# Reading a nanobody interface with an RNase H domain

The starting design is a 120-residue nanobody that sits against a mostly helical face of an RNase H type-1 domain-containing protein. CDR3 supplies most of the interface, with CDR1 alongside it. Every structure and binding effect here is a computed estimate that only experiment could confirm.

Target sequence: MRVTIIADASFCPNTNVAGYGYWIATERGKQGGGGEMKGRVEGNIAAEMQAVANALHIALRLTLVQQKDEVLIQTDCMAAIDAFEGKRRNLPAQEWEAVQVLRRLRSDNDLQLVFRHVKGHTGKKEARFVTNKLCDRRAKEAMRRARARVQLENV

Starting nanobody: QGQLVESGGGLVQPGGSLRLSCADAGSSFSVYTMGWYRQAPGKERELVARIDSKGRTDYADFVKGRFTISRDNAKSTLYLQMNSLKPEDTAMYYCAKLFPFFRVKTELYWGQGTRVTVSA

A model of the two together, with the target as the first chain:
């Protein structure tokens, strides 16, 4: 079965917190959401890659993605796609960790992963660009919650 | 998903030892951060020990030097070696797993627990 996933992240370089947003669409159902990333995130590309891994994990947990599915993963981060497709070398530690996690989810569930770039902030009305904008909003909202918490703790 | 089954609890004298096990019947065990938590009667669950997918460990202060967390990814099993047990260690012990990029406490998966009783 073919599954469509859109993922996006928002990263604050001043506090190293991040949030993610996602949309999962299948014939088995649809689900959107988002949340805060764990702990300290070391860069924007790492945050985008963690968002992809989180979205696939959530899709598996909700049984929206199942064994042997073909999963179309969409992100506005070409550097993330290049990393997942093995086109980048000497990845920073958190980016490499995200690649390893995604590859393990793929192998353990016998998935076929296909990546597609979706340009962010285009203003276009097509569903994939509108849905990516909603994922971006959810990621920003989650990042802002995490940032506010960290700033209160720094008093 | 994420069915976790703890075992190895029991009654032991102070100073004794136990080895707890946690089997994960779910998929992708090796990607999760695994942890042991405990809950004494009338108290909240608390972290005992945590081990990530790379084998890096973190222990609660009260454990220091007495317990060792480990994992066997080939067997999808988490362990807790408990030495020098004290009556204060009497609790229900729970295995938990967390996807590495999720914030803790909102996405923990729990087992049913195994009882440890330390008494003379």
């Amino acid at each position: 079965m073919r599954v469509t996933i859109i993922a996006d992240a928002s990263f604050c370089p001043n506090t190293n917190v991040a949030g993610y947003g996602y949309w999962i669409a299948t014939e088995r159902g649809k689900q959107g959401g988002g949340g805060e990333m764990k702990g300290r995130v070391e860069g924007n590309i790492a945050a985008e890659m963690q968002a992809v891994a989180n979205a696939l994990h959530i899709a598996l947990r909700l049984t929206l993605v199942q064994q042997k599915d073909e999963v179309l993963i969409q992100t506005d981060c070409m550097a993330a796609i290049d990393a997942f497709e093995g086109k980048r070398r000497n990845l920073p530690a958190q980016e490499w960790e995200a690649v390893q996690v995604l590859r393990r989810l793929r192998s353990d569930n016998d998935l076929q992963l296909v990546f597609r770039h979706v340009k962010g902030h285009t203003g276009k009305k097509e569903a994939r660009f509108v849905t990516n904008k909603l994922c971006d909003r959810r990621a920003k909202e989650a990042m802002r919650r995490a940032r506010a918490r960290v700033q209160l703790e720094n008093v | 998903q994420g069915q976790l089954v703890e075992s190895g609890g029991g009654l032991v004298q102070p100073g004794g030892s136990l080895r707890l096990s946690c089997a994960d019947a779910g998929s992708s065990f090796s990607v999760y951060t695994m942890g042991w938590y405990r809950q004494a009667p009338g108290k909240e669950r608390e972290l005992v020990a945590r081990i990530d997918s790379k084998g890096r460990t973190d222990y609660a202060d009260f454990v220091k030097g007495r317990f060792t967390i480990s994992r066997d990814n080939a067997k999808s099993t988490l362990y807790l070696q408990m030495n020098s047990l004290k009556p204060e260690d009497t609790a229900m012990y729970y295995c938990a797993k967390l996807f590495p990029f999720f914030r803790v406490k909102t996405e923990l998966y729990w087992g049913q627990g195994t009882r440890v009783t330390v008494s003379a």

Numbering runs sequentially along each chain, without an antibody scheme. The binder's F99, F101 and F102 lie against the target helix spanning Q50 to R61, and the first two also reach the helix carrying V101. The binder's R103 rests beside target E36, its E107 and Y109 meet target R61, and CDR1 touches target H57, R104 and D108.

## F102P

The binder's F102 lies against target Y20, N54, H57 and I58. Relative to the start, F102P makes the nanobody a far poorer predicted binder. The mutant has no reliable placement, so there are no contacts to read; proline probably both empties the site and constrains the loop.

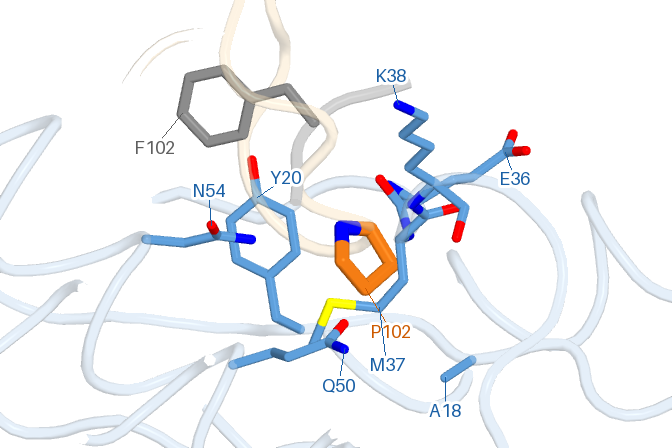
F102P laid onto the earlier pose near target Y20 and N54, with the old side chain gray, the new one orange and target residues blue. Only one of the repeated predictions is pictured each time, with dashes for its possible hydrogen bonds; some don't hold up in repeat predictions, and the text doesn't count them.

## F102M

The same ring now gives way to methionine. For this mutant, predicted association is favored over the start, and it becomes the running best. M102 touches the same target residues, while the backbone of binder F101 gains a hydrogen bond to target N54. A flexible hydrophobic chain may let the loop settle more comfortably.

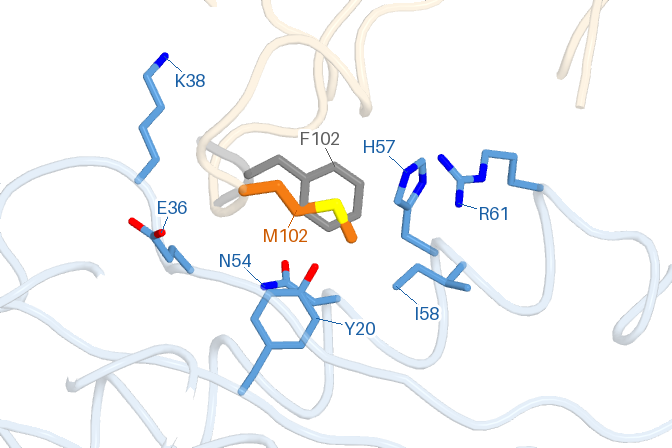
F102M among target Y20, N54, H57 and I58.

## R103Q

In the running best, binder R103 pairs its backbone with target E36 and forms a salt bridge to it, but also touches the positive K38 and R149. The modeled complex suggests that R103Q leaves binding about unchanged, and arginine stays. Glutamine keeps the backbone bond and packing with E36. Losing an attraction and a repulsion together may roughly cancel.

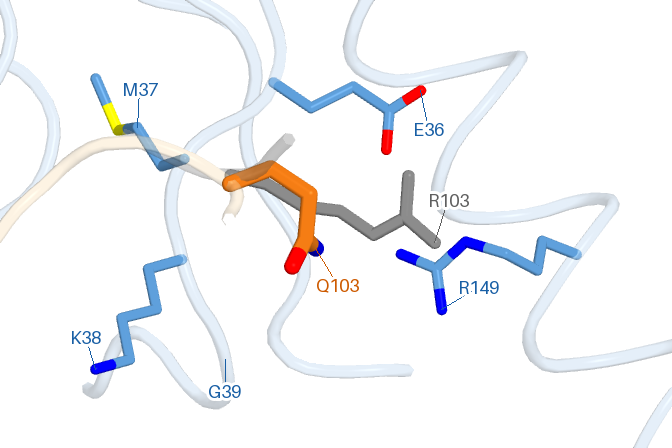
R103Q beside target E36, K38 and R149.

## S28N

The binder's S28, in CDR1, hydrogen-bonds to target D108 and N109. In a word, the prediction for S28N is worse. Asparagine reaches target L105 and still bonds to both partners, but binder S27 loses its hydrogen bond to N109. Disturbing that neighbor may cost more than the added packing returns.

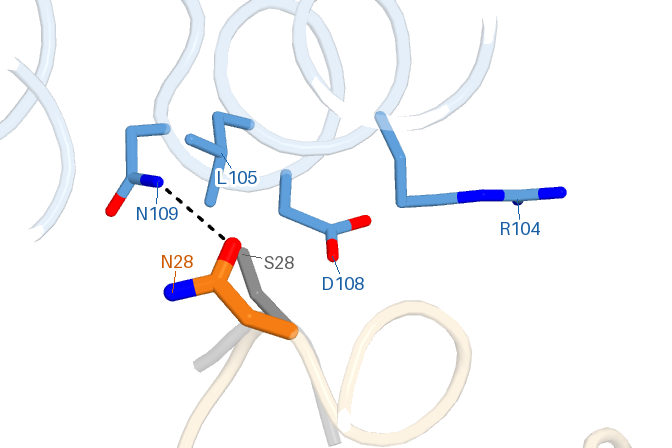
S28N near target L105, D108 and N109.

## R103Y

Tyrosine replaces the binder arginine that pairs with target E36. The computed verdict on R103Y is a large loss, and no dependable pose emerges. Since glutamine is tolerated, the missing charge is an unlikely explanation; the rigid ring may fit poorly here.

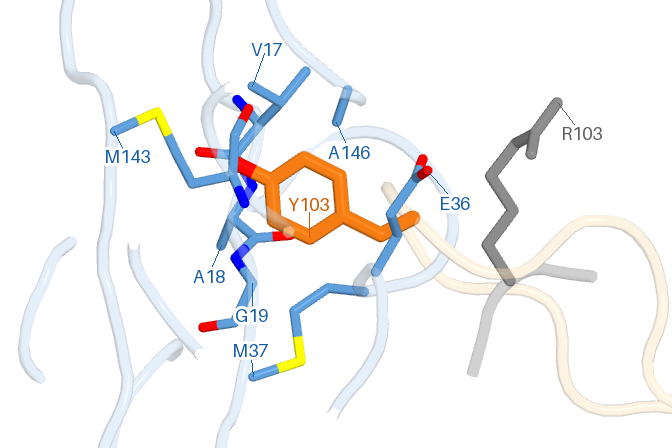
R103Y laid onto the earlier pose near target E36, M37 and M143.

## F99E

The binder's F99 spans two target helices, touching A53, N54, H57, V101 and L105. Relative to the running best, F99E makes a far poorer predicted binder. Its placement is uncertain, but putting a carboxylate on this largely nonpolar patch would probably carry a steep desolvation cost.

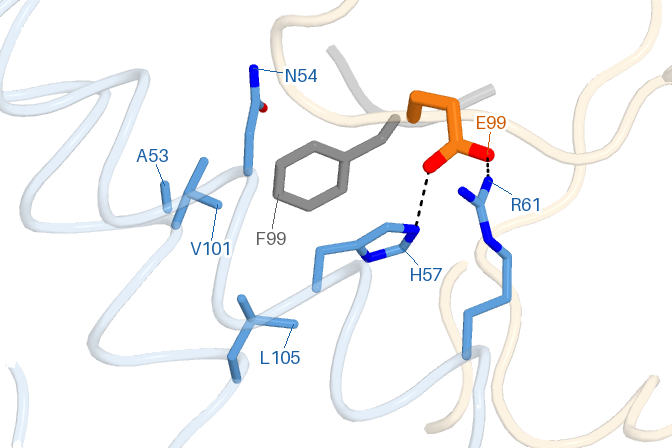
F99E with target A53, H57, V101 and L105.

## F99L+F101T+M102P+T106D

These mutations cover the binder's hydrophobic trio, including F101, which rests against target Q50, A53, E97, A98 and V101. Binder T106 has no steady contact. Predicted association is strongly disfavored relative to the running best, and the mutant finds no convincing pose. Proline at 102 is damaging alone and could suffice, though the contributions cannot be separated.

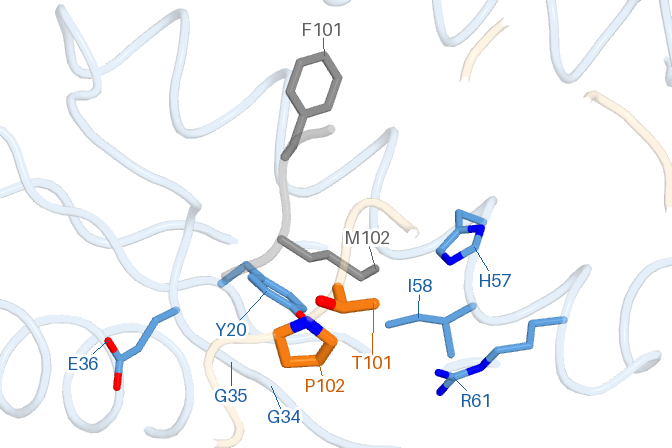
F101T and M102P laid onto the earlier pose near target Y20, E36 and H57.

## Y109E

The binder's Y109 leans on target H57 and R61 and hydrogen-bonds to the latter. The computed call on Y109E is better, so it joins F102M in the running best. E109 shows only packing against R61 in this model. The contacts alone do not explain the gain, but a negative charge near arginine plausibly helps.

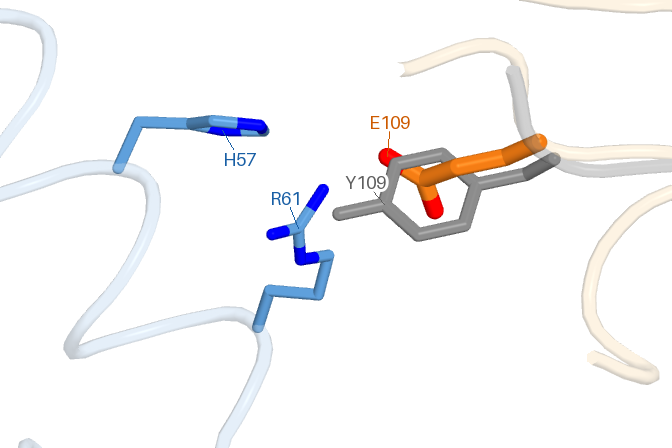
Y109E beside target H57 and R61.

## M102F

Binder M102, now touching target N54, H57 and I58, reverts to phenylalanine. The modeled complex suggests that this loosens binding. The ring picks up target Y20, yet binder F101 loses its backbone bond to N54. That bond comes and goes with methionine, supporting the idea that loop fit matters more than ring size.

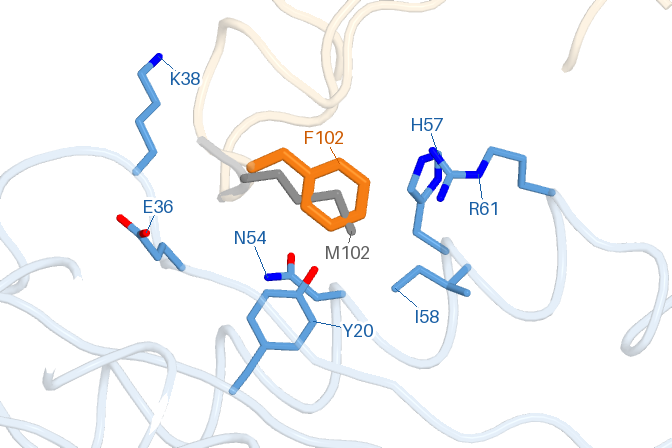
M102F among target Y20, N54, H57 and I58.

## S28N with E109 present

Binder S28, here bonded to target D108, again becomes asparagine. Summed up in a word, the predicted result is worse. N28 touches target L105 and D108 without that hydrogen bond, and binder S27 again lets go of target N109, suggesting a similar local penalty.

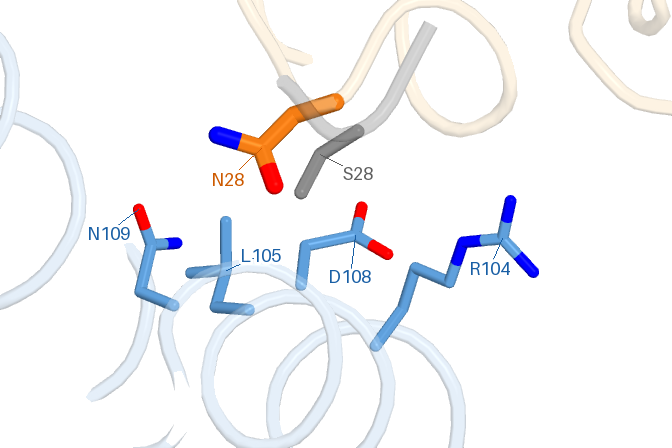
S28N beside target R104, L105, D108 and N109.

## F101L

The binder's F101 sets its ring between the two target helices while its backbone pairs with target K38. The predicted verdict on F101L is a large loss, with no trustworthy pose. Hydrophobicity alone seems insufficient; leucine probably lacks the reach and flat surface this site needs.

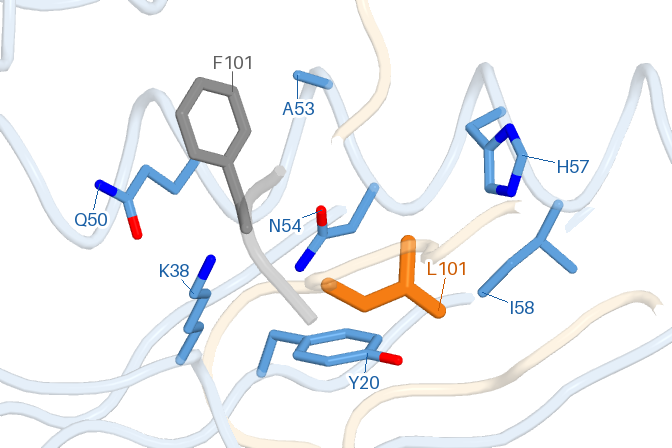
F101L laid onto the earlier pose near target K38, Q50 and A53.

## S27I+F101Y+R103L+E109R

Besides the F101 ring, this mutant changes binder S27, R103 and E109, which meet target N109, E36 and R61 respectively. Relative to the running best, it is predicted to bind far more poorly.

I27 trades its hydrogen bond for packing against target L60 and N109. Y101 keeps its backbone bonds but loses target E97 and A98, L103 gives up the backbone pairing and salt bridge with E36, and R109 puts a positive charge beside R61. Any of these could contribute.

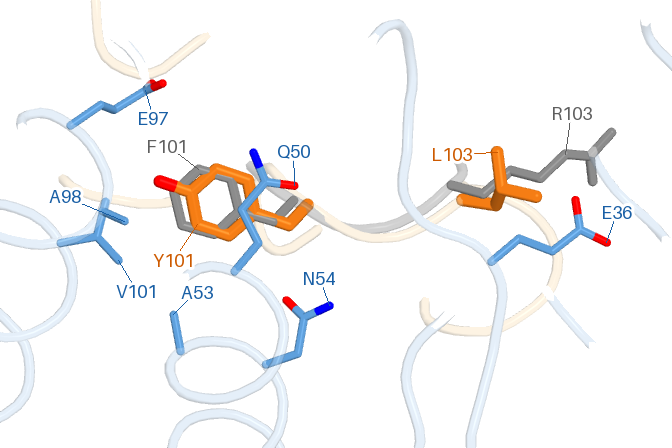
F101Y and R103L with target E36, Q50, A53 and V101.

## S28N+S53I+K54L+T106D

Binder S28 bonds to target D108, whereas S53 and K54 in CDR2 and T106 in CDR3 have no lasting contact. For this mutant, predicted association is favored over the running best, and all four mutations are carried forward.

CDR2 now engages: I53 lies against target E97 and makes a backbone hydrogen bond to R104, while L54 covers target W96 and Q100. N28 touches target L105 and bonds to N109, and D106 stays uninvolved. Binder S30 gains bonds to target R104 and D108, and V31 reaches L105, although S27 loses its bond and F99 loses target A53 and L105. Since S28N alone loses twice, the CDR2 pair is the likeliest source of the gain, but no mutant isolates it.

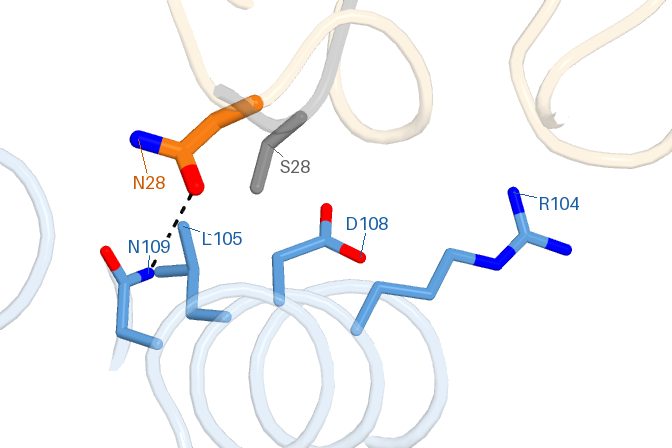
S28N in the combined mutant, near target L105 and N109.

## F99N

Binder F99 now touches target N54, H57 and V101. The computed call on F99N is worse. Asparagine hydrogen-bonds to H57 and binder M102 gains contact there, but the ring's packing disappears, as does a salt bridge that the running best makes between binder E109 and target R61. A polar bond apparently cannot replace the nonpolar surface.

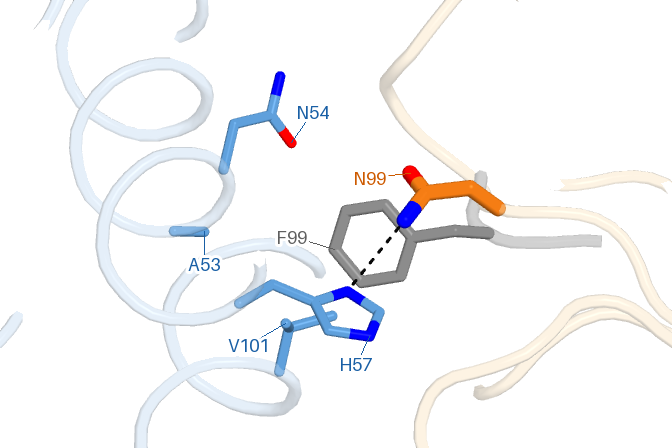
F99N beside target A53, N54, H57 and V101.

## V31I+Y32S+F99Q+M102Y

Binder V31 touches target V101 and L105, Y32 bonds to target H57 and R61, and F99 and M102 both meet target N54. The modeled complex suggests that this combination greatly loosens binding.

I31 broadens its contacts, but S32 disengages and Q99 exchanges packing for a bond to R61. Y102 also bonds to R61 while losing target Y20. Binder N28 loses its contacts, and L98 leaves target K38. A polar residue at 99 fits the earlier losses, though blame cannot be assigned to it alone.

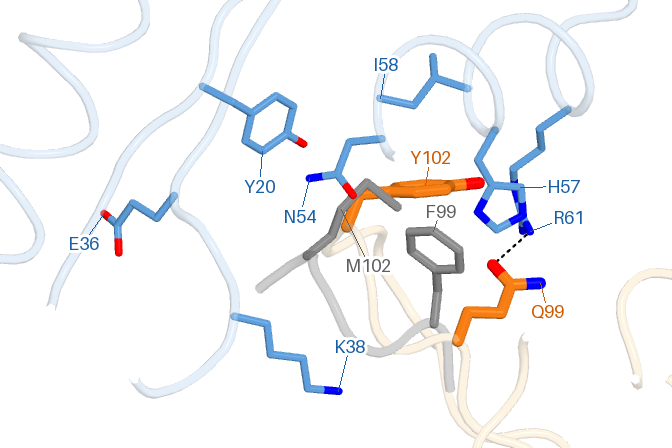
M102Y and F99Q near target Y20, N54, H57 and R61.

## The overall best: S28N+S53I+K54L+F102M+T106D+Y109E

The top-ranked design is predicted to bind far better than the start, with a confidently modeled interface.

Final nanobody: QGQLVESGGGLVQPGGSLRLSCADAGSNFSVYTMGWYRQAPGKERELVARIDILGRTDYADFVKGRFTISRDNAKSTLYLQMNSLKPEDTAMYYCAKLFPFMRVKDELEWGQGTRVTVSA

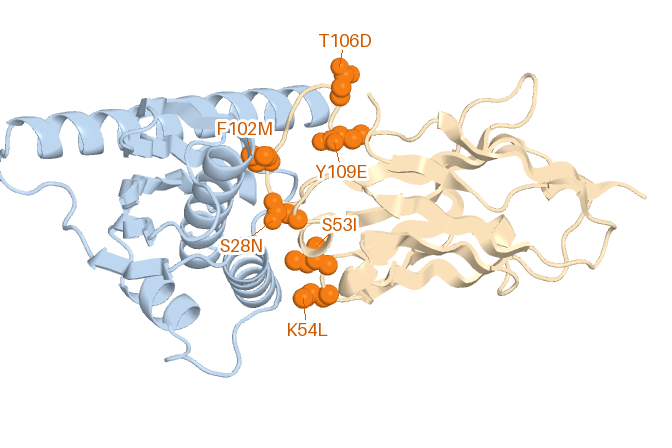
The whole final complex, with the target pale blue, the binder pale orange and side chains that differ from the start as orange spheres.

## What this target wants

The predictions favor a hydrophobic CDR3 center against the target helices: phenylalanine at binder positions 99 and 101 and flexible methionine at 102. Backbone bonds from binder 101 and 103 to target K38 and E36 secure the loop, with arginine or glutamine acceptable at 103.

Around that center, they favor glutamate at binder 109, facing target R61. The best design also holds CDR1 by hydrogen bonds and places nonpolar side chains at binder 53 and 54 against target W96, E97 and Q100, although support for that pair comes only from a combination.

The predictions argue against polar or charged residues at binder 99, leucine at 101, proline at 102, tyrosine at 103, and asparagine at 28 on its own. A positive charge at 109 is also suspect, though it appears only alongside other mutations.